Student: What surface of the target does this nanobody cover?

Tutor: The target is a head-tail adaptor protein from an unclassified Devosia. The nanobody covers a helix with exposed hydrophobic side chains, plus neighbouring strands and loops. All structures and changes in binding here are predicted, not measured.

Student: These are the sequences, numbered sequentially along each chain rather than by an antibody scheme.

Target: MRAGSLDRTIEITRTTTAPNPEEPWVPGEPTTSTIATVRAQLMQQSTEEFMRTFGESQEIAVAFRIRYRDDVVLTDQIVYAGTTYDLLEIKEIGRRIGLELRAKAVS

Starting nanobody: QVQLQESGGGLVQPGGSLRLSCAASGSTFGLEIMGWYRQAPGKQRELVAAILTSGRTAYADSVKGRFTISRDNAKNTVYLQMNSLKPEDTAVYYCTALRFSDYRLYWGQGTQVTVSS

The predicted pose of the binder on its target:
Amino acid sequence: MRAGSLDRTIEITRTTTAPNPEEPWVPGEPTTSTIATVRAQLMQQSTEEFMRTFGESQEIAVAFRIRYRDDVVLTDQIVYAGTTYDLLEIKEIGRRIGLELRAKAVS
Amino acid sequence: QVQLQESGGGLVQPGGSLRLSCAASGSTFGLEIMGWYRQAPGKQRELVAAILTSGRTAYADSVKGRFTISRDNAKNTVYLQMNSLKPEDTAVYYCTALRFSDYRLYWGQGTQVTVSS
């Protein structure tokens, strides 16, 4: 994966809920933080592929490729260009070369 | 920047019709996909219909046969003709547009549609 193709920037965010220390049986308020800001390639797809996905799942999906990292999980989110995306799939590219992150727009 | 302005919402009886409009202004080049989401109280926002610049359309199963999306590419305006309206169509309807080259997704502020006796 060439660095020049990583021409976008995305944030990877994580939401955690800590127990309330005085009432540990009650979930605490969720907290969202940025775990990484990384360079990414925006994977283009044909309009035919886009419309097929829309017709099957009724969602707007996008794929990003980033350099390999081992700390991204499916419950993480991506923020790109003001839109938040839920991760659908994390796919390793090559042998620890990169990740392809497929995600759907949620806001 | 793209600004989307919805109009045409309101109160209508079951079985009635409404036509929503949404005009895009600003840097509107390359808005390949325009469409509509809706969000009912307490529910997640759901995609209702989309239309490409070519005129190709897609619809949610819940609205097929009742809603028709169309667009005027010269005016950067998308329309949603809503027929045979049901109480379950009650929601805020949001216009959306996607610039395909950079996957920038734009949202309108929403227009309320209420279907009630």

Every substitution is in the nanobody, and each step builds on the current lead. What does I33S/F100L do?

Tutor: Predicted binding is reduced, and the variant cannot be placed reliably. Originally, Ile33 in CDR1 and Phe100 in CDR3 both touch target Phe50. Shrinking both may leave that ring poorly covered.

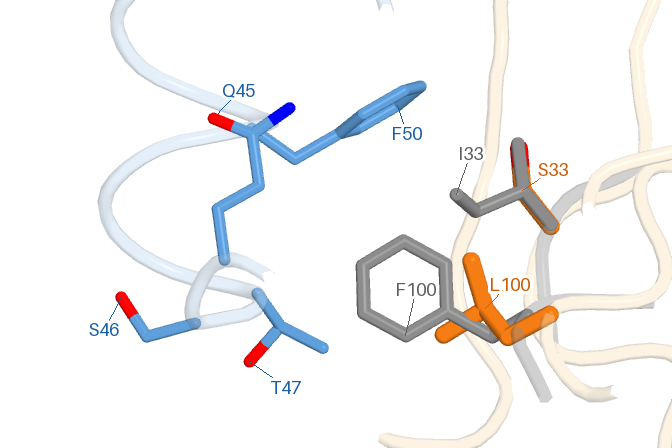
I33S/F100L overlaid on the earlier pose near target Thr47 and Phe50, with old side chains gray, new ones orange and target residues blue. Only one of the repeated predictions is pictured each time, with dashes for its possible hydrogen bonds; the text follows the consensus of the predictions, so the two can differ.

Student: And E32D/R56W?

Tutor: Predicted affinity is lower, again without a dependable pose. Glu32 in CDR1 touches target Thr47, and Arg56 in CDR2 lies against target Met51. Aspartate has less reach and tryptophan more rigid bulk; either could be responsible.

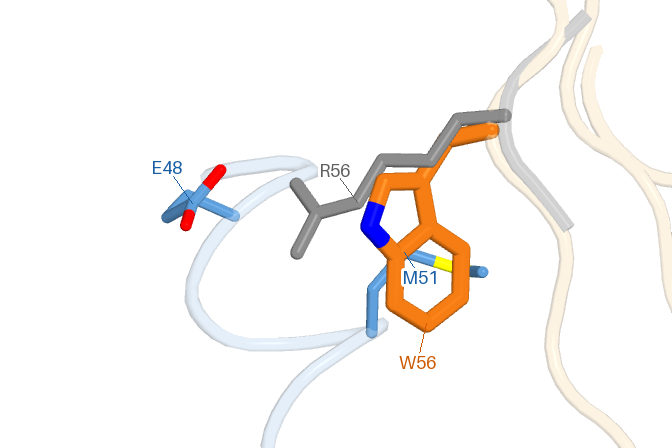
R56W overlaid on the earlier pose, beside target Glu48 and Met51.

Student: What about A50G/L52V in CDR2?

Tutor: Predicted binding is reduced, and the placement is uncertain. Ala50 meets target Phe54, while Leu52 meets target Thr47 and Met51. Both substitutions remove carbon, probably thinning the hydrophobic contact with the helix.

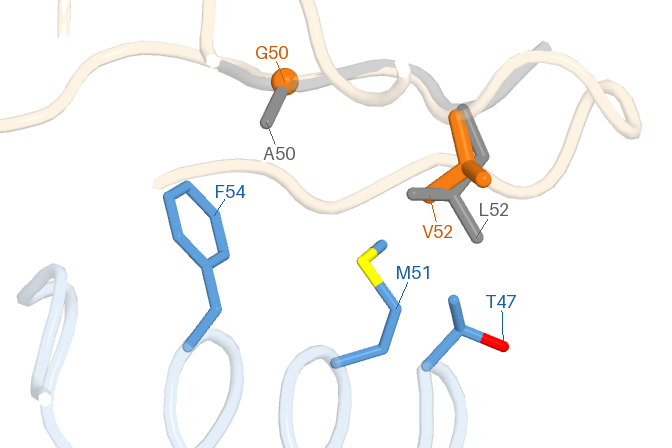
A50G/L52V overlaid on the earlier pose, with target Thr47, Met51 and Phe54.

Student: How does Y103F fare?

Tutor: It lowers predicted affinity and leaves the pose in doubt. Tyr103 in CDR3 rests against target Leu42 and Val62 and hydrogen-bonds to target Gln45. Phenylalanine lacks the hydroxyl, suggesting that this site prefers a ring with some polarity.

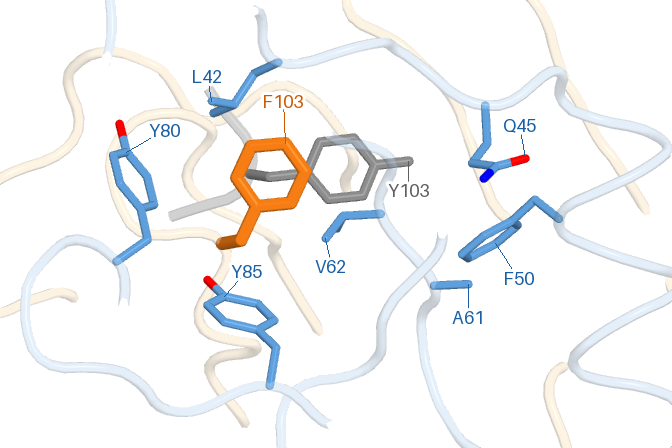
Y103F among target Leu42, Gln45, Val62 and Tyr85.

Student: And Y103H/R104I?

Tutor: Predicted binding is greatly improved, making this the current lead. His103 keeps target Leu42 and Val62 and adds target Tyr85, though the Gln45 bond goes. Ile104, like the arginine, touches target Ala81, a small nonpolar partner that may suit it better. In the framework, Arg45 reaches target Ser107 and Trp107 hydrogen-bonds to target Thr83. The credit belongs to the pair.

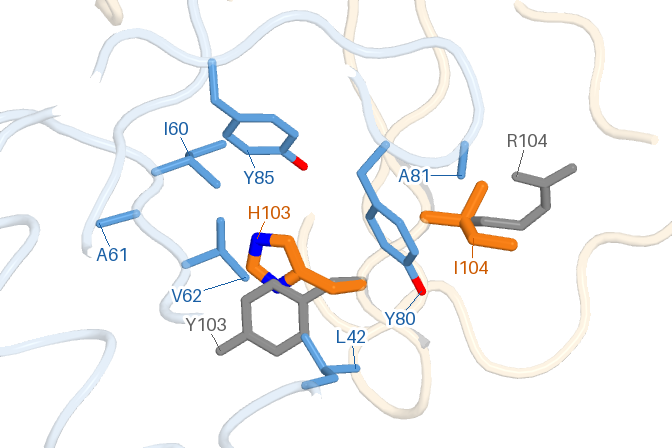
Y103H/R104I with target Leu42, Val62, Ala81 and Tyr85.

Student: What happens with A50L/F100L?

Tutor: Predicted affinity is higher, and both are carried forward. Leu50 keeps alanine's contact with target Phe54 and extends to target Phe50, plausibly filling space beside the rings. Leu100 retains target Thr47 and Phe50, trading Ser46 for Gln45. Framework Leu47 loses target Gln58, Glu59 and Ile60. F100L also appears in the first step, so its effect cannot be judged apart from its companions.

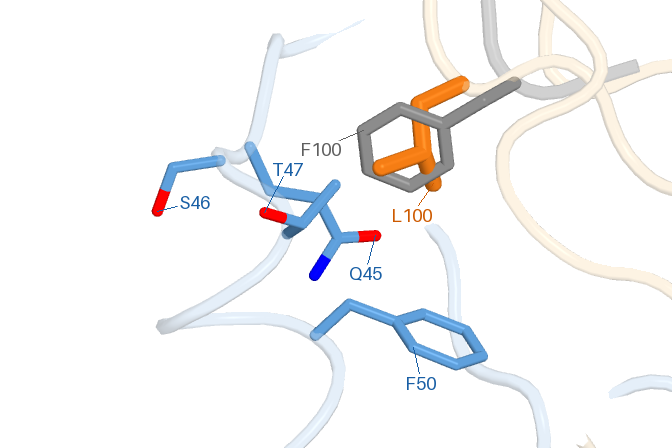
F100L beside target Gln45, Ser46, Thr47 and Phe50.

Student: What does R56S/L98P give?

Tutor: Much lower predicted affinity. Ser56 only grazes target Met51, which arginine's long chain covers. Pro98 in CDR3 keeps leucine's contact with target Phe50 and adds target Ile60. His103 exchanges its packing against target Tyr85 for hydrogen bonds to that residue and to the backbone of target Met43. Proline may distort the loop, or the lost cover on Met51 may matter more.

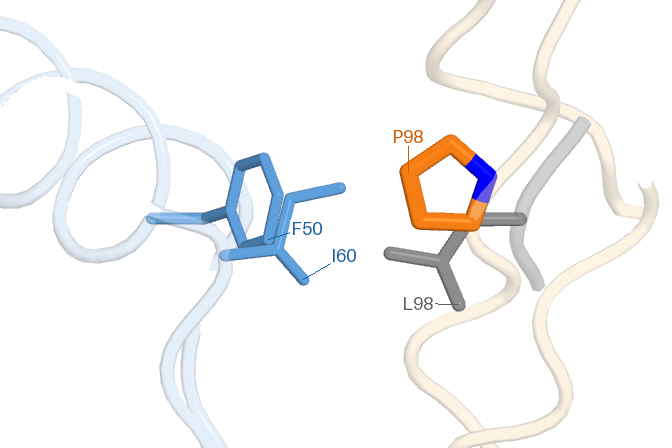
L98P with target Phe50 and Ile60.

Student: And I33Q alone?

Tutor: Predicted binding is sharply reduced, with no trustworthy pose. Ile33 offers target Phe50 a branched hydrocarbon surface. Glutamine's amide is probably costly to bury there without a hydrogen-bonding partner.

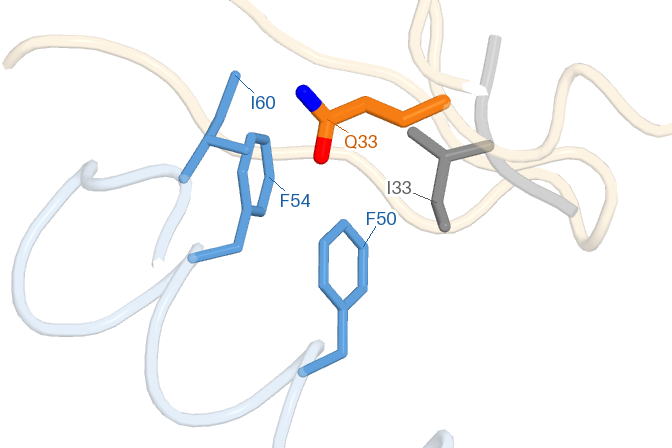
I33Q near target Phe50, Phe54 and Ile60.

Student: What about L105T in CDR3?

Tutor: Predicted affinity is far lower. Leu105 sits against target Ile60, whereas the shorter, more polar threonine merely brushes target Thr83 and Tyr85. His103 gains a hydrogen bond to target Gln45 but loses Tyr85, and Glu32 leaves target Thr47. The new bond apparently cannot replace the lost packing.

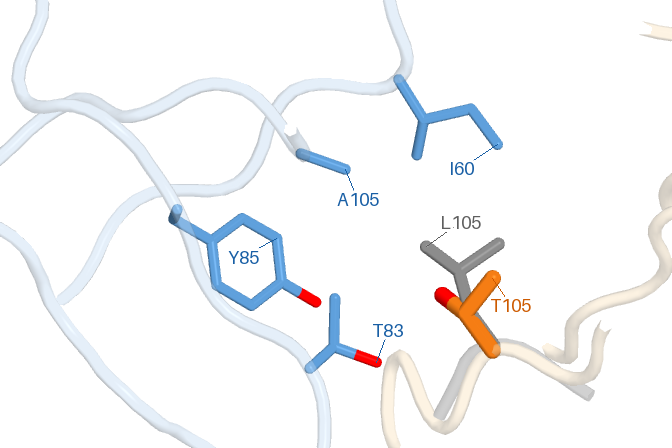
L105T with target Ile60, Thr83, Tyr85 and Ala105.

Student: How does D102S turn out?

Tutor: Predicted binding is reduced. Both aspartate and serine at this CDR3 position hydrogen-bond through their backbone to target Tyr80, so the contacts do not explain it. Aspartate's charge might contribute, but that is conjecture.

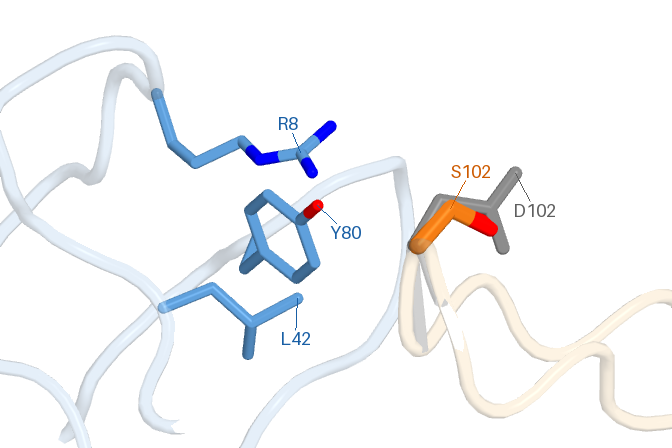
D102S near target Arg8, Leu42 and Tyr80.

Student: And E32R?

Tutor: Predicted affinity is much lower, and the binder's position becomes uncertain. Glu32 touches target Thr47. Arginine reverses the charge and adds length, and either change might unsettle this end of the helix contact.

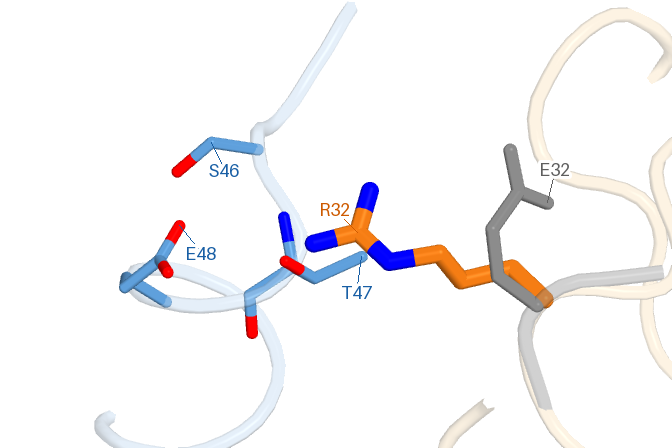
E32R overlaid on the earlier pose, beside target Ser46, Thr47 and Glu48.

Student: What comes of I33M/L50Y?

Tutor: Predicted binding is reduced. Met33 keeps target Phe50 and adds Ile60, while Tyr50 touches the same target phenylalanines as leucine. Leu52 also reaches target Phe50, and Trp107 and the Leu105 backbone hydrogen-bond to target Thr83. These gains leave the decline unexplained, though flexible methionine or bulky tyrosine may fit less comfortably.

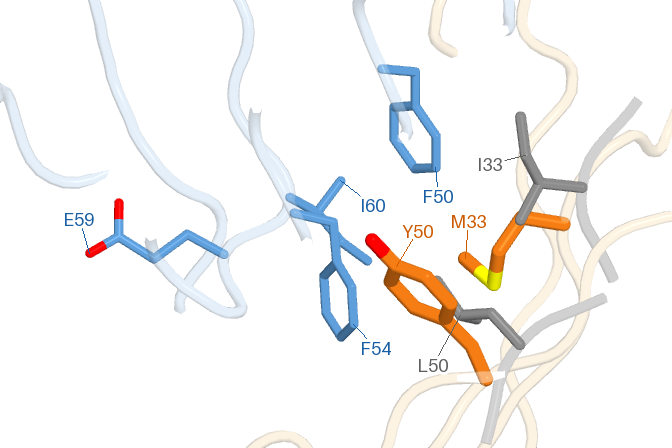
I33M/L50Y with target Phe50, Phe54, Glu59 and Ile60.

Student: And L52A/H103Y?

Tutor: This pair greatly lowers predicted affinity. Ala52 still touches target Met51, with less side chain to offer. Tyr103 keeps target Leu42 and Val62 but leaves Tyr85 for Phe50 and Ala61, hydrogen-bonding to the Ala61 backbone. Glu32 loses target Thr47, and Leu100 loses target Gln45. The result fits a preference for histidine, though the alanine could also be responsible.

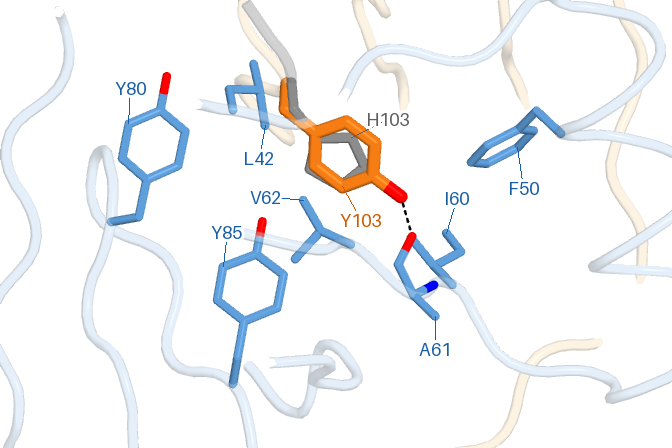
H103Y among target Leu42, Phe50, Ala61, Val62 and Tyr85.

Student: What does L100W/I104R do?

Tutor: Predicted binding is strongly reduced, and no pose is convincing. Leu100 fits against target Gln45, Thr47 and Phe50, where tryptophan may be too large. Arginine also returns a charge to the position facing target Ala81. The effects cannot be separated.

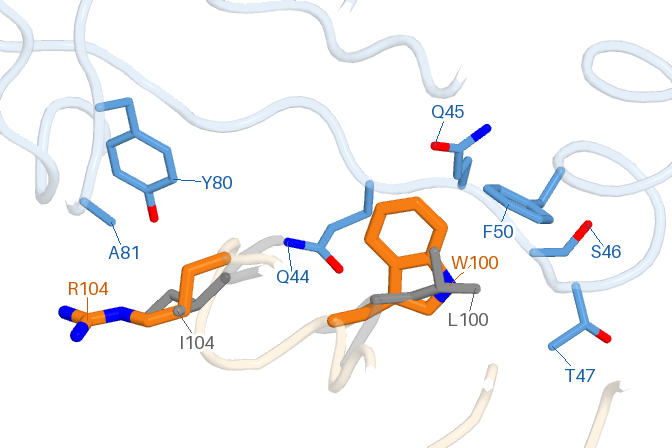
L100W/I104R overlaid on the earlier pose, near target Gln45, Thr47, Phe50 and Ala81.

Student: How about I33L/L100M?

Tutor: Predicted affinity is lower. Both new residues still touch target Phe50, but Met100 loses target Gln45 and Thr47, and Leu50 loses target Phe50. Leu52 gains target Thr47 and the Leu105 backbone bonds to target Thr83, evidently without compensating. Shape seems to matter here as well as hydrophobicity.

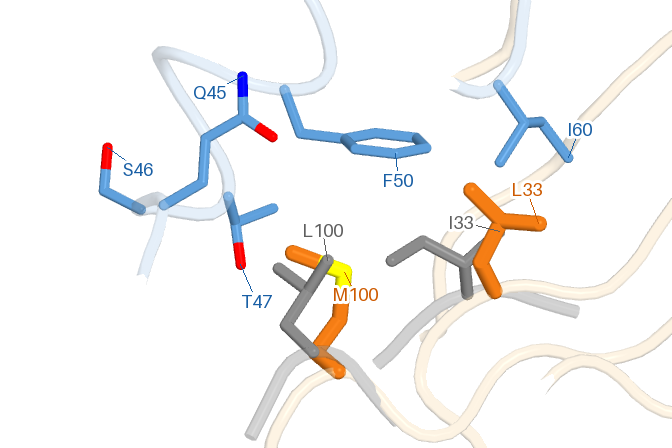
I33L/L100M with target Gln45, Thr47, Phe50 and Ile60.

Student: And A58F in CDR2?

Tutor: Predicted binding is improved, and the substitution is kept. In the current lead, Ala58 touches only target Phe54; phenylalanine also covers target Gly55 and Gln58. Glycine has no side chain, which probably leaves room for a ring to lie against the helix. The gain comes even though framework Tyr37 loses target Ile60 and Leu100 loses target Gln45.

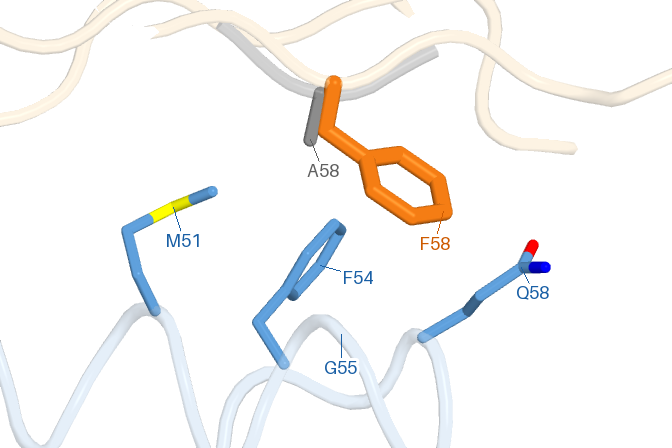
A58F with target Met51, Phe54, Gly55 and Gln58.

Student: Which design is best overall?

Tutor: The one carrying A50L/A58F/F100L/Y103H/R104I. Its predicted affinity is far higher than the starting nanobody's, and its interface is modelled with confidence.

Final nanobody: QVQLQESGGGLVQPGGSLRLSCAASGSTFGLEIMGWYRQAPGKQRELVALILTSGRTFYADSVKGRFTISRDNAKNTVYLQMNSLKPEDTAVYYCTALRLSDHILYWGQGTQVTVSS

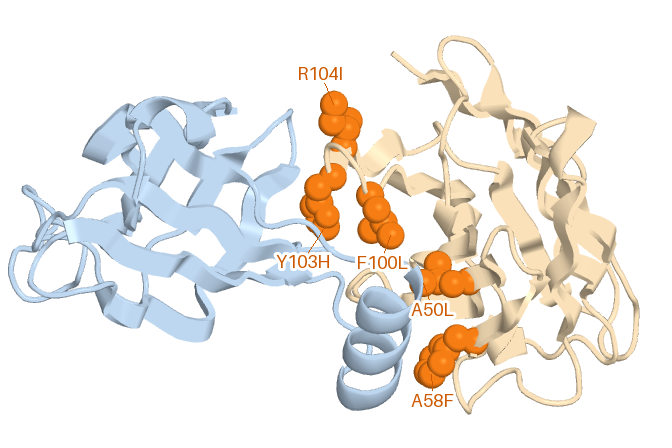
The final complex, with the target pale blue, the binder pale orange and side chains that differ from the start as orange spheres.

Student: So what does this target want from a binder?

Tutor: The predictions favor close hydrophobic cover of its helix. Binder Ile33, Leu50, Leu98 and Leu100 surround target Phe50, while binder Leu47, Leu50 and Phe58 cover target Phe54. Binder Leu52 and Arg56 lie against target Met51, and binder Glu32 against target Thr47.

Beside the helix, they favor a compact polar ring, binder His103, against target Leu42, Val62 and Tyr85, with nonpolar binder Ile104 at target Ala81 and Leu105 at target Ile60. The backbones of binder Ser101 and Asp102 hydrogen-bond to target Gln44 and Tyr80, respectively.

Single substitutions give the clearest evidence, favoring phenylalanine over alanine at binder position 58 and aspartate over serine at 102. They argue against glutamine at 33, threonine at 105, arginine at 32 and phenylalanine at 103. Paired substitutions suggest, less firmly, avoiding smaller residues at 52 and 56, proline at 98 and tryptophan at 100. Throughout, the predictions favor well-fitted nonpolar packing, and extra hydrogen bonds alone do not appear to make up for losing it.